Biochemist: What surface does this minibinder cover on its target, an AsnC family transcriptional regulator from Sphingomonadales?

Structural biologist: A helical stretch and a neighbouring strand, with a mix of hydrophobic and charged side chains. All structures and binding effects here are computed rather than measured, so they may be mistaken.

Biochemist: The target sequence is: MQLDEFDRGIIAALQEDARMPVAQVAERVALSATPVSRRIKRLEDEGVIRGYAPVLDPRRLGFELEAYVLINLVAHVDENIARFEQAIADNPYVIACHAVTGDMDYLVRVIARNVEHLSQITLRTLLRIPGVRDVKSIIVLETIKEDRAVPVEI

The starting binder is: MTYEEALARIRAAYPDFSEKQQRLAGIYMAVRTMNPEEAEEGADALDEILDELTAEELTEAYLRYAL

A model of the two together, with the target as the first chain:
Amino acid sequence: MQLDEFDRGIIAALQEDARMPVAQVAERVALSATPVSRRIKRLEDEGVIRGYAPVLDPRRLGFELEAYVLINLVAHVDENIARFEQAIADNPYVIACHAVTGDMDYLVRVIARNVEHLSQITLRTLLRIPGVRDVKSIIVLETIKEDRAVPVEI
Amino acid sequence: MTYEEALARIRAAYPDFSEKQQRLAGIYMAVRTMNPEEAEEGADALDEILDELTAEELTEAYLRYAL
């Protein structure tokens, strides 16, 4: 898919405020509301816009800790991978999981209420998933920047 | 690596850890080398030491040792 200047302007506006009314987006990009609505739907249908979600602050929801956990599996066989991925999918405190390059197999993002809860998630749950060899936790001390926007050249 | 070897390394690297923190880190370091068939014994040892630590001791171990 090739994006034009209007598509990029619409994306930029929605990244600034996903609740921006179509009329306001249209004014921003110098189109009327009808072609803006059509372009937004096309961006959604083609997967450029994957969805809309509120951005939440975990601390205000009682999650005092955030950690990135590196995970190694004993062996990369289909059964171990499937069991690990299902266990990750079922754990609401794991909010991201990536297969990564390097000496570790996965990088997961975990939120926890406190350090005891973090140990339950990492050492008593993640480490005990069949096929997991070890975990290494890197606690976030402070978030300096959290990017929610993808650069769009206009 | 054996637990005794792991504990010796932890004591050398973290001499100011409490005895419980050193045991936690040593047990975890040894568990990382266990095959899956031995993991249940390591899990039991880990559960026991985790129940003995205060939140402060556990927090320090996470921050300095990277459990």

Each design is compared with the reference, the best binder so far. What does L to Q at position 67 do?

Structural biologist: It ranks worse. The binder's terminal L67 makes a backbone hydrogen bond with the backbone of target S137, while the new design has no reliable placement. Glutamine has the same backbone, so that bond alone doesn't explain it.

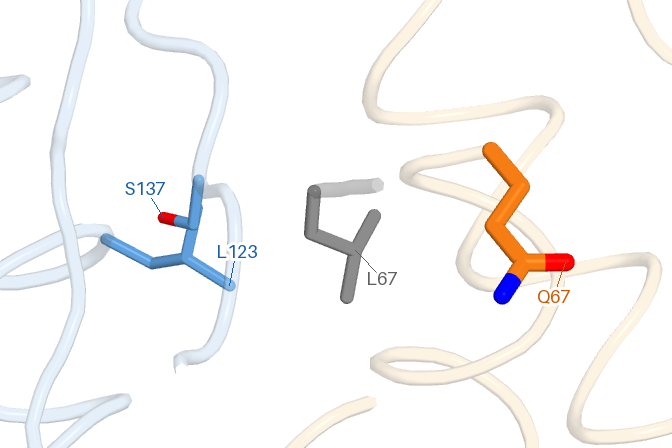
L to Q at position 67, overlaid on the reference pose, with the old side chain gray, the new one orange, and target L123 and S137 blue. In every panel, a dashed line is a polar contact in that particular model; a bond that most other predictions lack is treated as absent in the text.

Biochemist: And Y to M at position 62?

Structural biologist: That also ranks worse. From binder helix 4, Y62 rests against target V115, L118, S119, S137 and I139, and hydrogen-bonds to T122 and the S119 backbone. The pose with methionine is uncertain, probably for want of the broad ring and its hydroxyl.

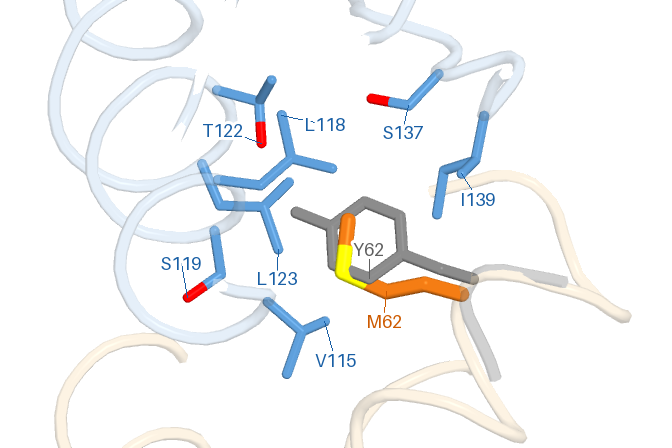
Y to M at position 62, among target V115, L118, S119, T122 and I139.

Biochemist: What about D to E at position 47 with D to L at position 51?

Structural biologist: The pair ranks worse. On binder helix 3, D47 forms salt bridges with target R124 and R128, and D51 with R124. No dependable pose emerges. Lengthening one acid and removing the other may upset the charge pairing, but their effects can't be separated.

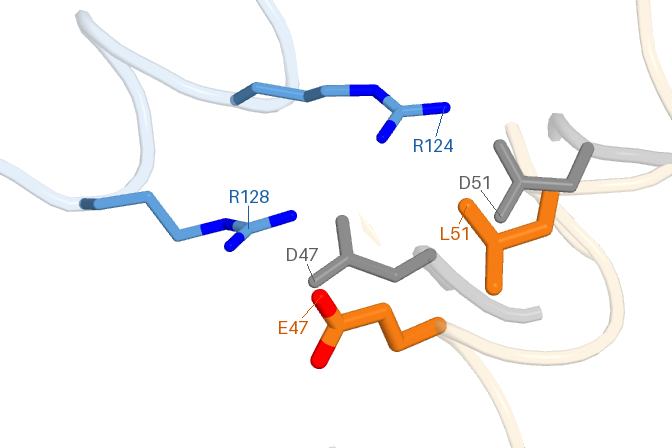
D to E at position 47 and D to L at position 51, overlaid on the reference pose by target R124 and R128.

Biochemist: V to Y at position 31, together with T to D at position 33?

Structural biologist: This design ranks far better and becomes the reference, with both changes carried forward. On binder helix 2, V31 only grazes target L127, whereas Y31 packs against it. Position 33 has no lasting target contact either way, and binder L67 loses its backbone bond to target S137. The larger ring plausibly covers more hydrophobic surface, though neither change is tested alone.

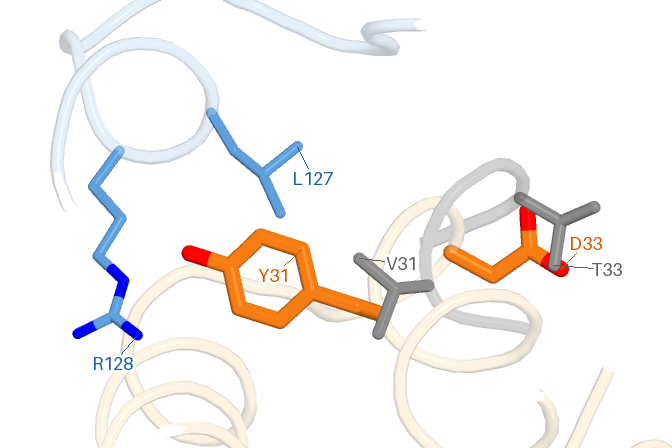
V to Y at position 31 and T to D at position 33, with target L127 and R128.

Biochemist: How does L to H at position 58 fare?

Structural biologist: It ranks far worse. L58, on binder helix 4, sits against target V115, and with histidine the binder can't be placed with confidence. A polar ring likely suits that hydrophobic contact poorly.

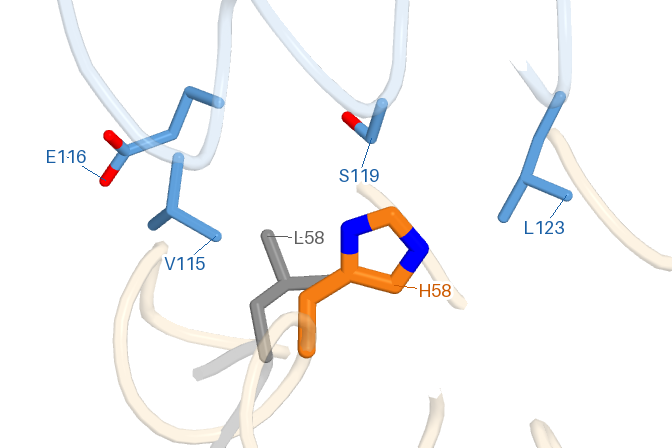
L to H at position 58, overlaid on the reference pose near target V115, E116 and S119.

Biochemist: And A to L at position 43?

Structural biologist: It ranks worse. On binder helix 3, A43 touches target R128 and has a backbone hydrogen bond to it. Leucine keeps both and reaches target L127. Binder D44 gains a salt bridge to target R128 and binder L67 regains its backbone bond, but binder D47 loses its bridge to target R124. The extra bulk may shift the helix unfavorably despite the added contacts.

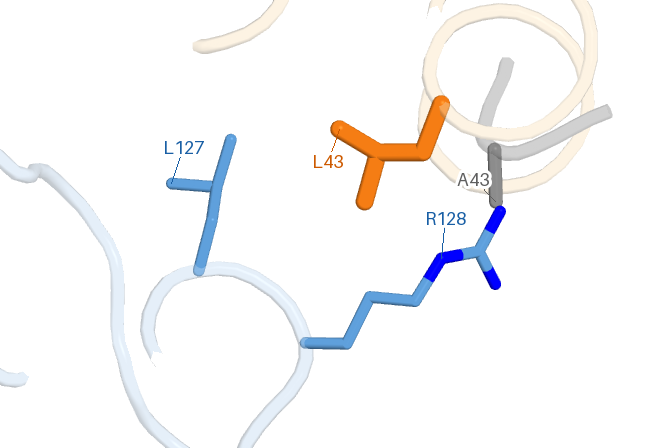
A to L at position 43, beside target L127 and R128.

Biochemist: What about A to E at position 43?

Structural biologist: That ranks far worse. Alanine's close fit against target R128 gives way to an uncertain pose. An acid beside arginine sounds attractive, but both replacements suggest there is little room here.

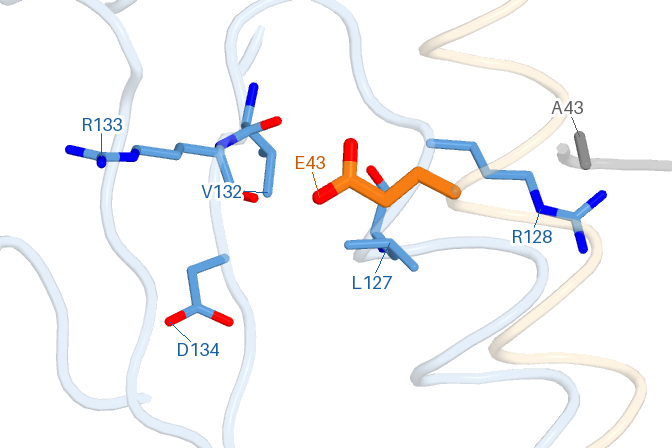
A to E at position 43, overlaid on the reference pose near target L127, R128 and V132.

Biochemist: How does L to Q at position 67 do on this reference?

Structural biologist: Here it ranks far worse. Binder L67 now lies against target L123, and glutamine again yields no trustworthy pose. Its polar amide is probably a poor partner for that leucine.

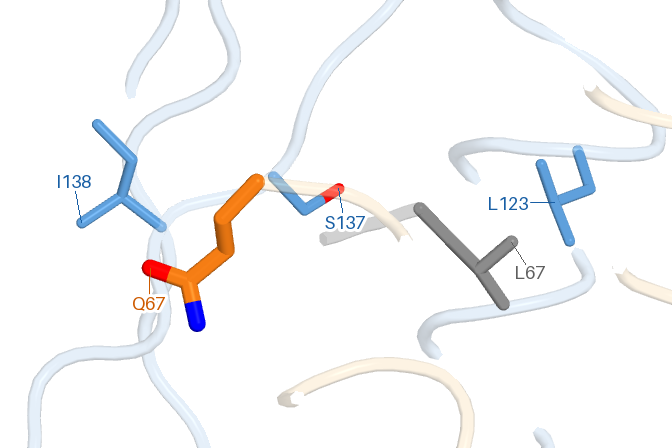
L to Q at position 67, overlaid on the reference pose by target L123, S137 and I138.

Biochemist: L to V at position 58?

Structural biologist: The design ranks far worse. Its placement is unresolved, but valine may be too short to reach target V115 as leucine does. Together with histidine, it suggests that shape matters along with hydrophobicity.

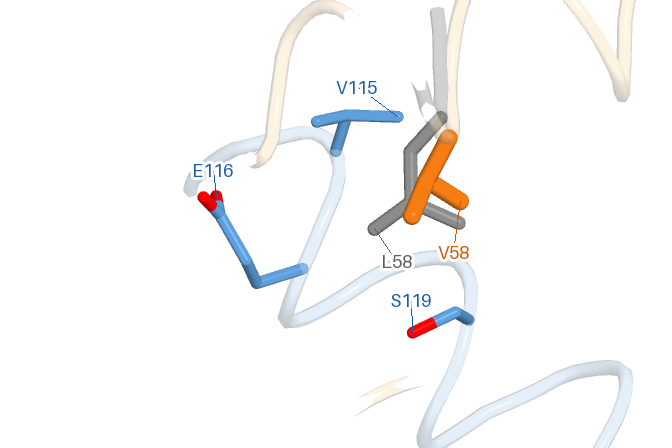
L to V at position 58, overlaid on the reference pose near target V115, E116 and S119.

Biochemist: And L to T at position 67?

Structural biologist: Threonine ranks worse. It gives up target L123 and only brushes K136, S137 and I139. Contacts shift elsewhere too: binder T59 replaces L58 against target V115, and binder Y62 gains target L123 but loses its bond to the S119 backbone. Leucine seems to seat this end better than either polar replacement.

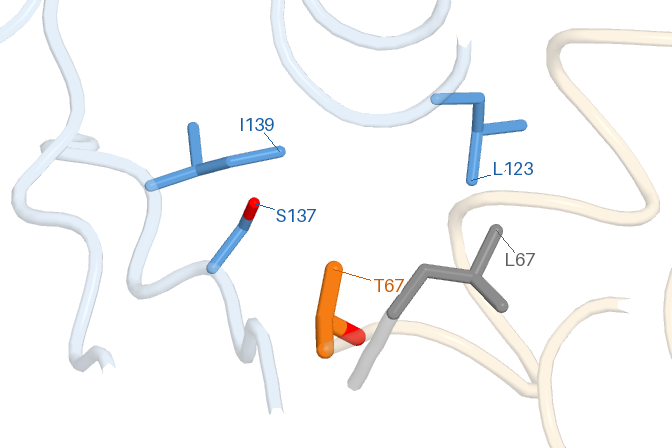
L to T at position 67, with target L123, S137 and I139.

Biochemist: What happens with D to G at position 47?

Structural biologist: It ranks far worse. Glycine removes the carboxylate that pairs with target R124 and R128, and no clear pose remains. Its flexibility may also weaken the binder's helix.

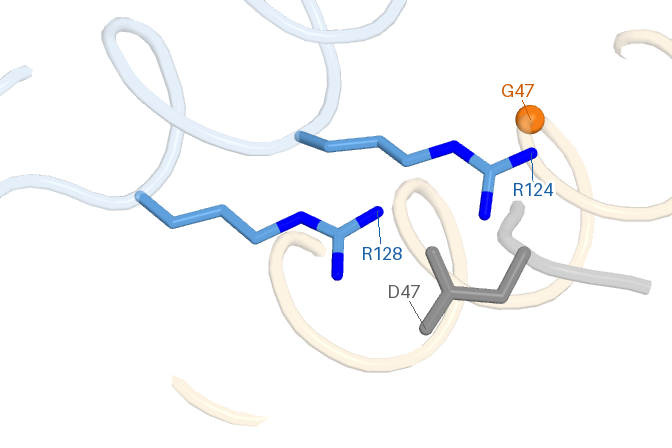
D to G at position 47, overlaid on the reference pose by target R124 and R128.

Biochemist: Y to W at position 28?

Structural biologist: Tryptophan ranks far worse. Y28, on binder helix 2, nestles against target L123, L127 and V135 and hydrogen-bonds to D134 and the V135 backbone. The new pose is unreliable, perhaps because the larger ring crowds this spot.

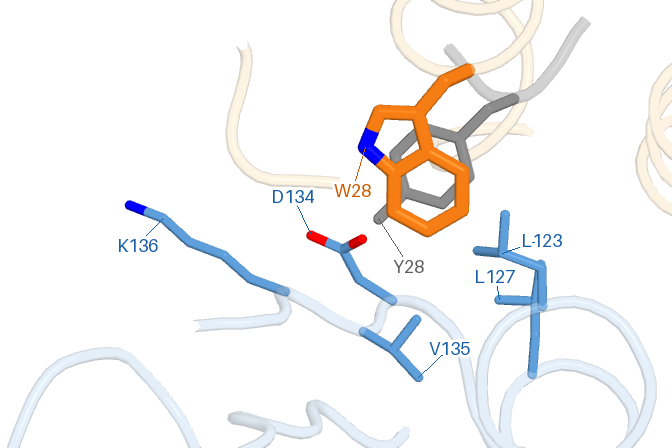
Y to W at position 28, among target L123, L127, D134 and V135.

Biochemist: How about L to Q at position 46?

Structural biologist: That ranks far worse. L46, on binder helix 3, only skims target L123, L127 and R128, yet glutamine leaves the placement in doubt. Such light contacts don't explain the drop, but leucine may support the binder's own core.

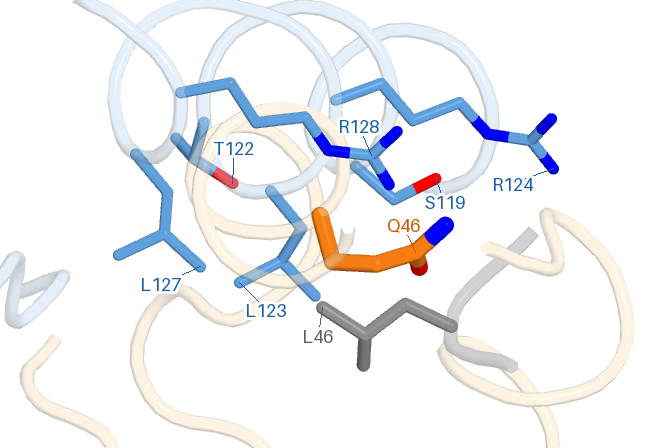
L to Q at position 46, overlaid on the reference pose near target L123, L127 and R128.

Biochemist: And L to V at position 46?

Structural biologist: It too ranks far worse. Valine still grazes target L123 and R128 but no longer L127. Binder D47 gains a backbone hydrogen bond to target R124, and binder L50 reaches target S119. Again the contacts explain little, and leucine's shape may matter within the fold.

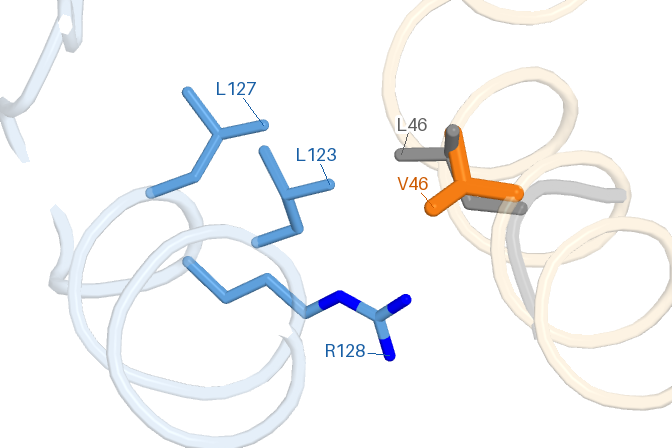
L to V at position 46, beside target L123, L127 and R128.

Biochemist: D to I at position 51?

Structural biologist: This one ranks far worse. Isoleucine cannot replace aspartate's salt bridge with target R124, and the pose is uncertain. The earlier design with leucine here also fits a need for negative charge.

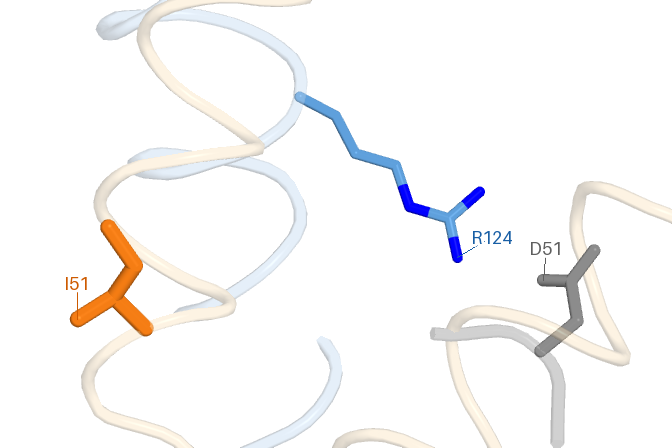
D to I at position 51, overlaid on the reference pose by target R124.

Biochemist: What about L to D at position 50 plus T to I at position 59?

Structural biologist: Together they rank far worse. L50, on binder helix 3, presses against target L123 and R124, while T59, on binder helix 4, hardly reaches target V115. No convincing pose results. Putting a charge into a hydrophobic contact is a plausible cost, but neither change is isolated.

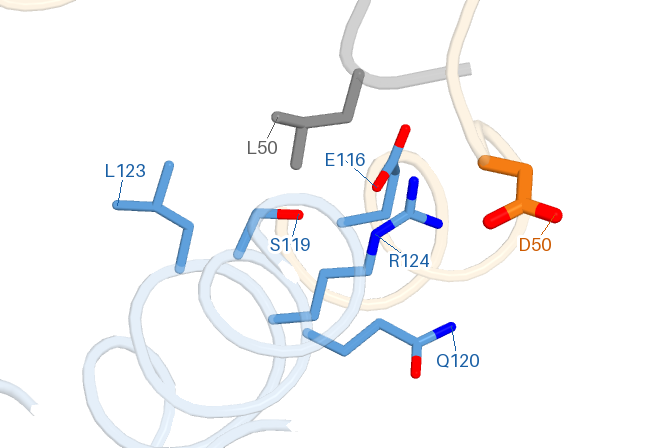
L to D at position 50, overlaid on the reference pose near target S119, L123 and R124.

Biochemist: Y to H at position 28?

Structural biologist: Histidine ranks far better, making this the new reference. It keeps the hydrogen bond to the backbone of target V135, while tyrosine's packing and its bond to target D134 disappear. Lost contacts don't explain a gain, but given the tryptophan result, a smaller ring may reach the strand with less crowding.

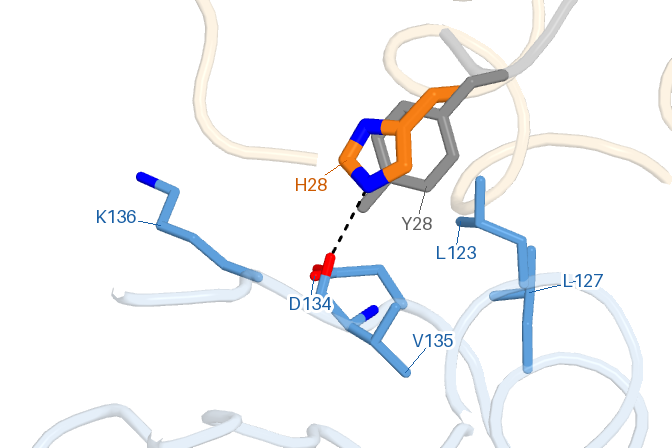
Y to H at position 28, among target L123, L127, D134 and V135.

Biochemist: And R to F at position 32?

Structural biologist: It ranks far worse. R32, on binder helix 2, forms a salt bridge with target D134 and lies against R133 despite their like charges. Phenylalanine gives no settled pose. Losing the bridge presumably outweighs any relief from repulsion.

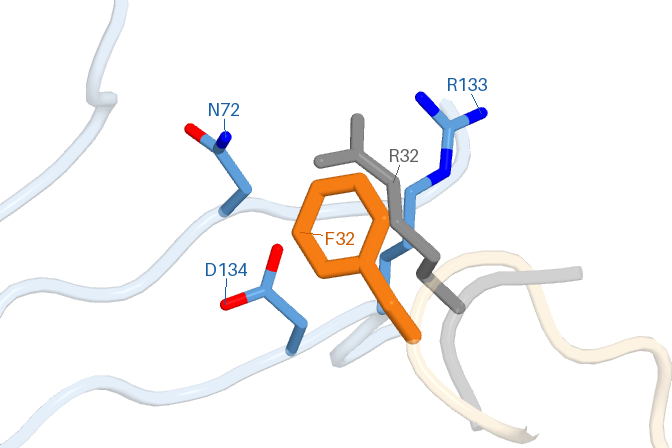
R to F at position 32, overlaid on the reference pose by target N72, R133 and D134.

Biochemist: What does A to R at position 39 do?

Structural biologist: It ranks better and is kept. A39, on binder helix 3, has no persistent target contact. Arginine hydrogen-bonds to the backbone of target V132 and R133 and leans on R133. Binder R32 and A66 also gain packing against target D134 and K136, respectively. Arginine's length likely brings its donors within reach of backbone carbonyls.

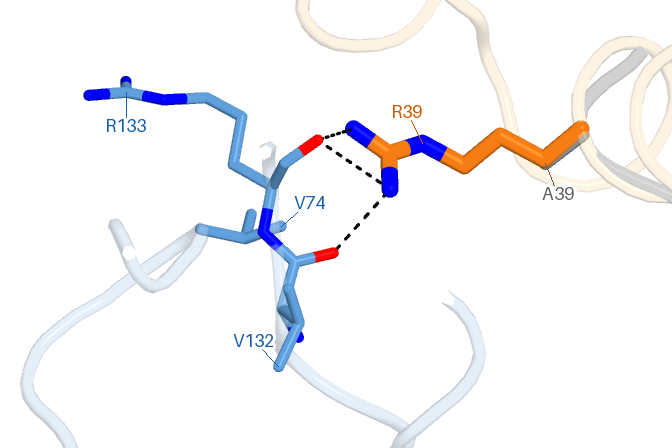
A to R at position 39, with target V74, V132 and R133.

Biochemist: Which design is best overall?

Structural biologist: That one, which ranks far better than the start and has a confidently predicted interface. It carries Y to H at position 28, V to Y at position 31, T to D at position 33 and A to R at position 39.

Its sequence is: MTYEEALARIRAAYPDFSEKQQRLAGIHMAYRDMNPEEREEGADALDEILDELTAEELTEAYLRYAL

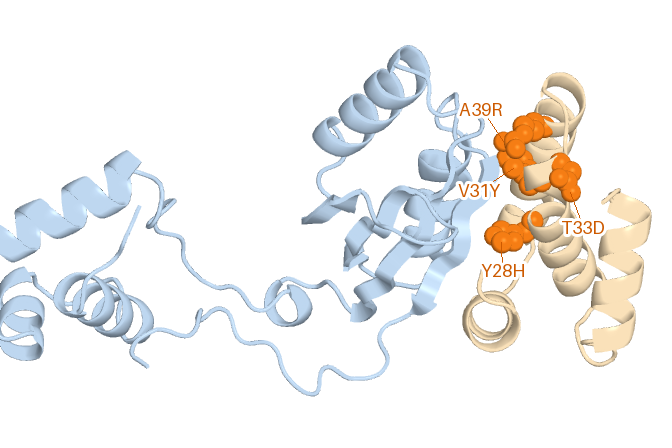
The whole final complex, with the target pale blue, the binder pale orange and side chains that differ from the start as orange spheres.

Biochemist: So what does this target want from a binder?

Structural biologist: The predictions favor covering its hydrophobic helical face, with binder L58 on target V115, binder L50 and L67 on target L123, and binder Y62 spanning helix and strand. Binder Y31 on target L127 fits that pattern, though its benefit is seen only alongside binder D33.

They also favor aspartates at binder positions 47 and 51 facing the target's R124 and R128 patch, and binder R32 opposite target D134. Along the target's backbone from V132 to V135, they favor hydrogen bonds from a compact histidine at binder position 28 and a long arginine at 39. Binder position 43 does best as alanine, and 46 as leucine.

On the binder, they disfavor bulk at 28 or 43, shorter or polar replacements for those leucines, and removal of the charges that form the salt bridges.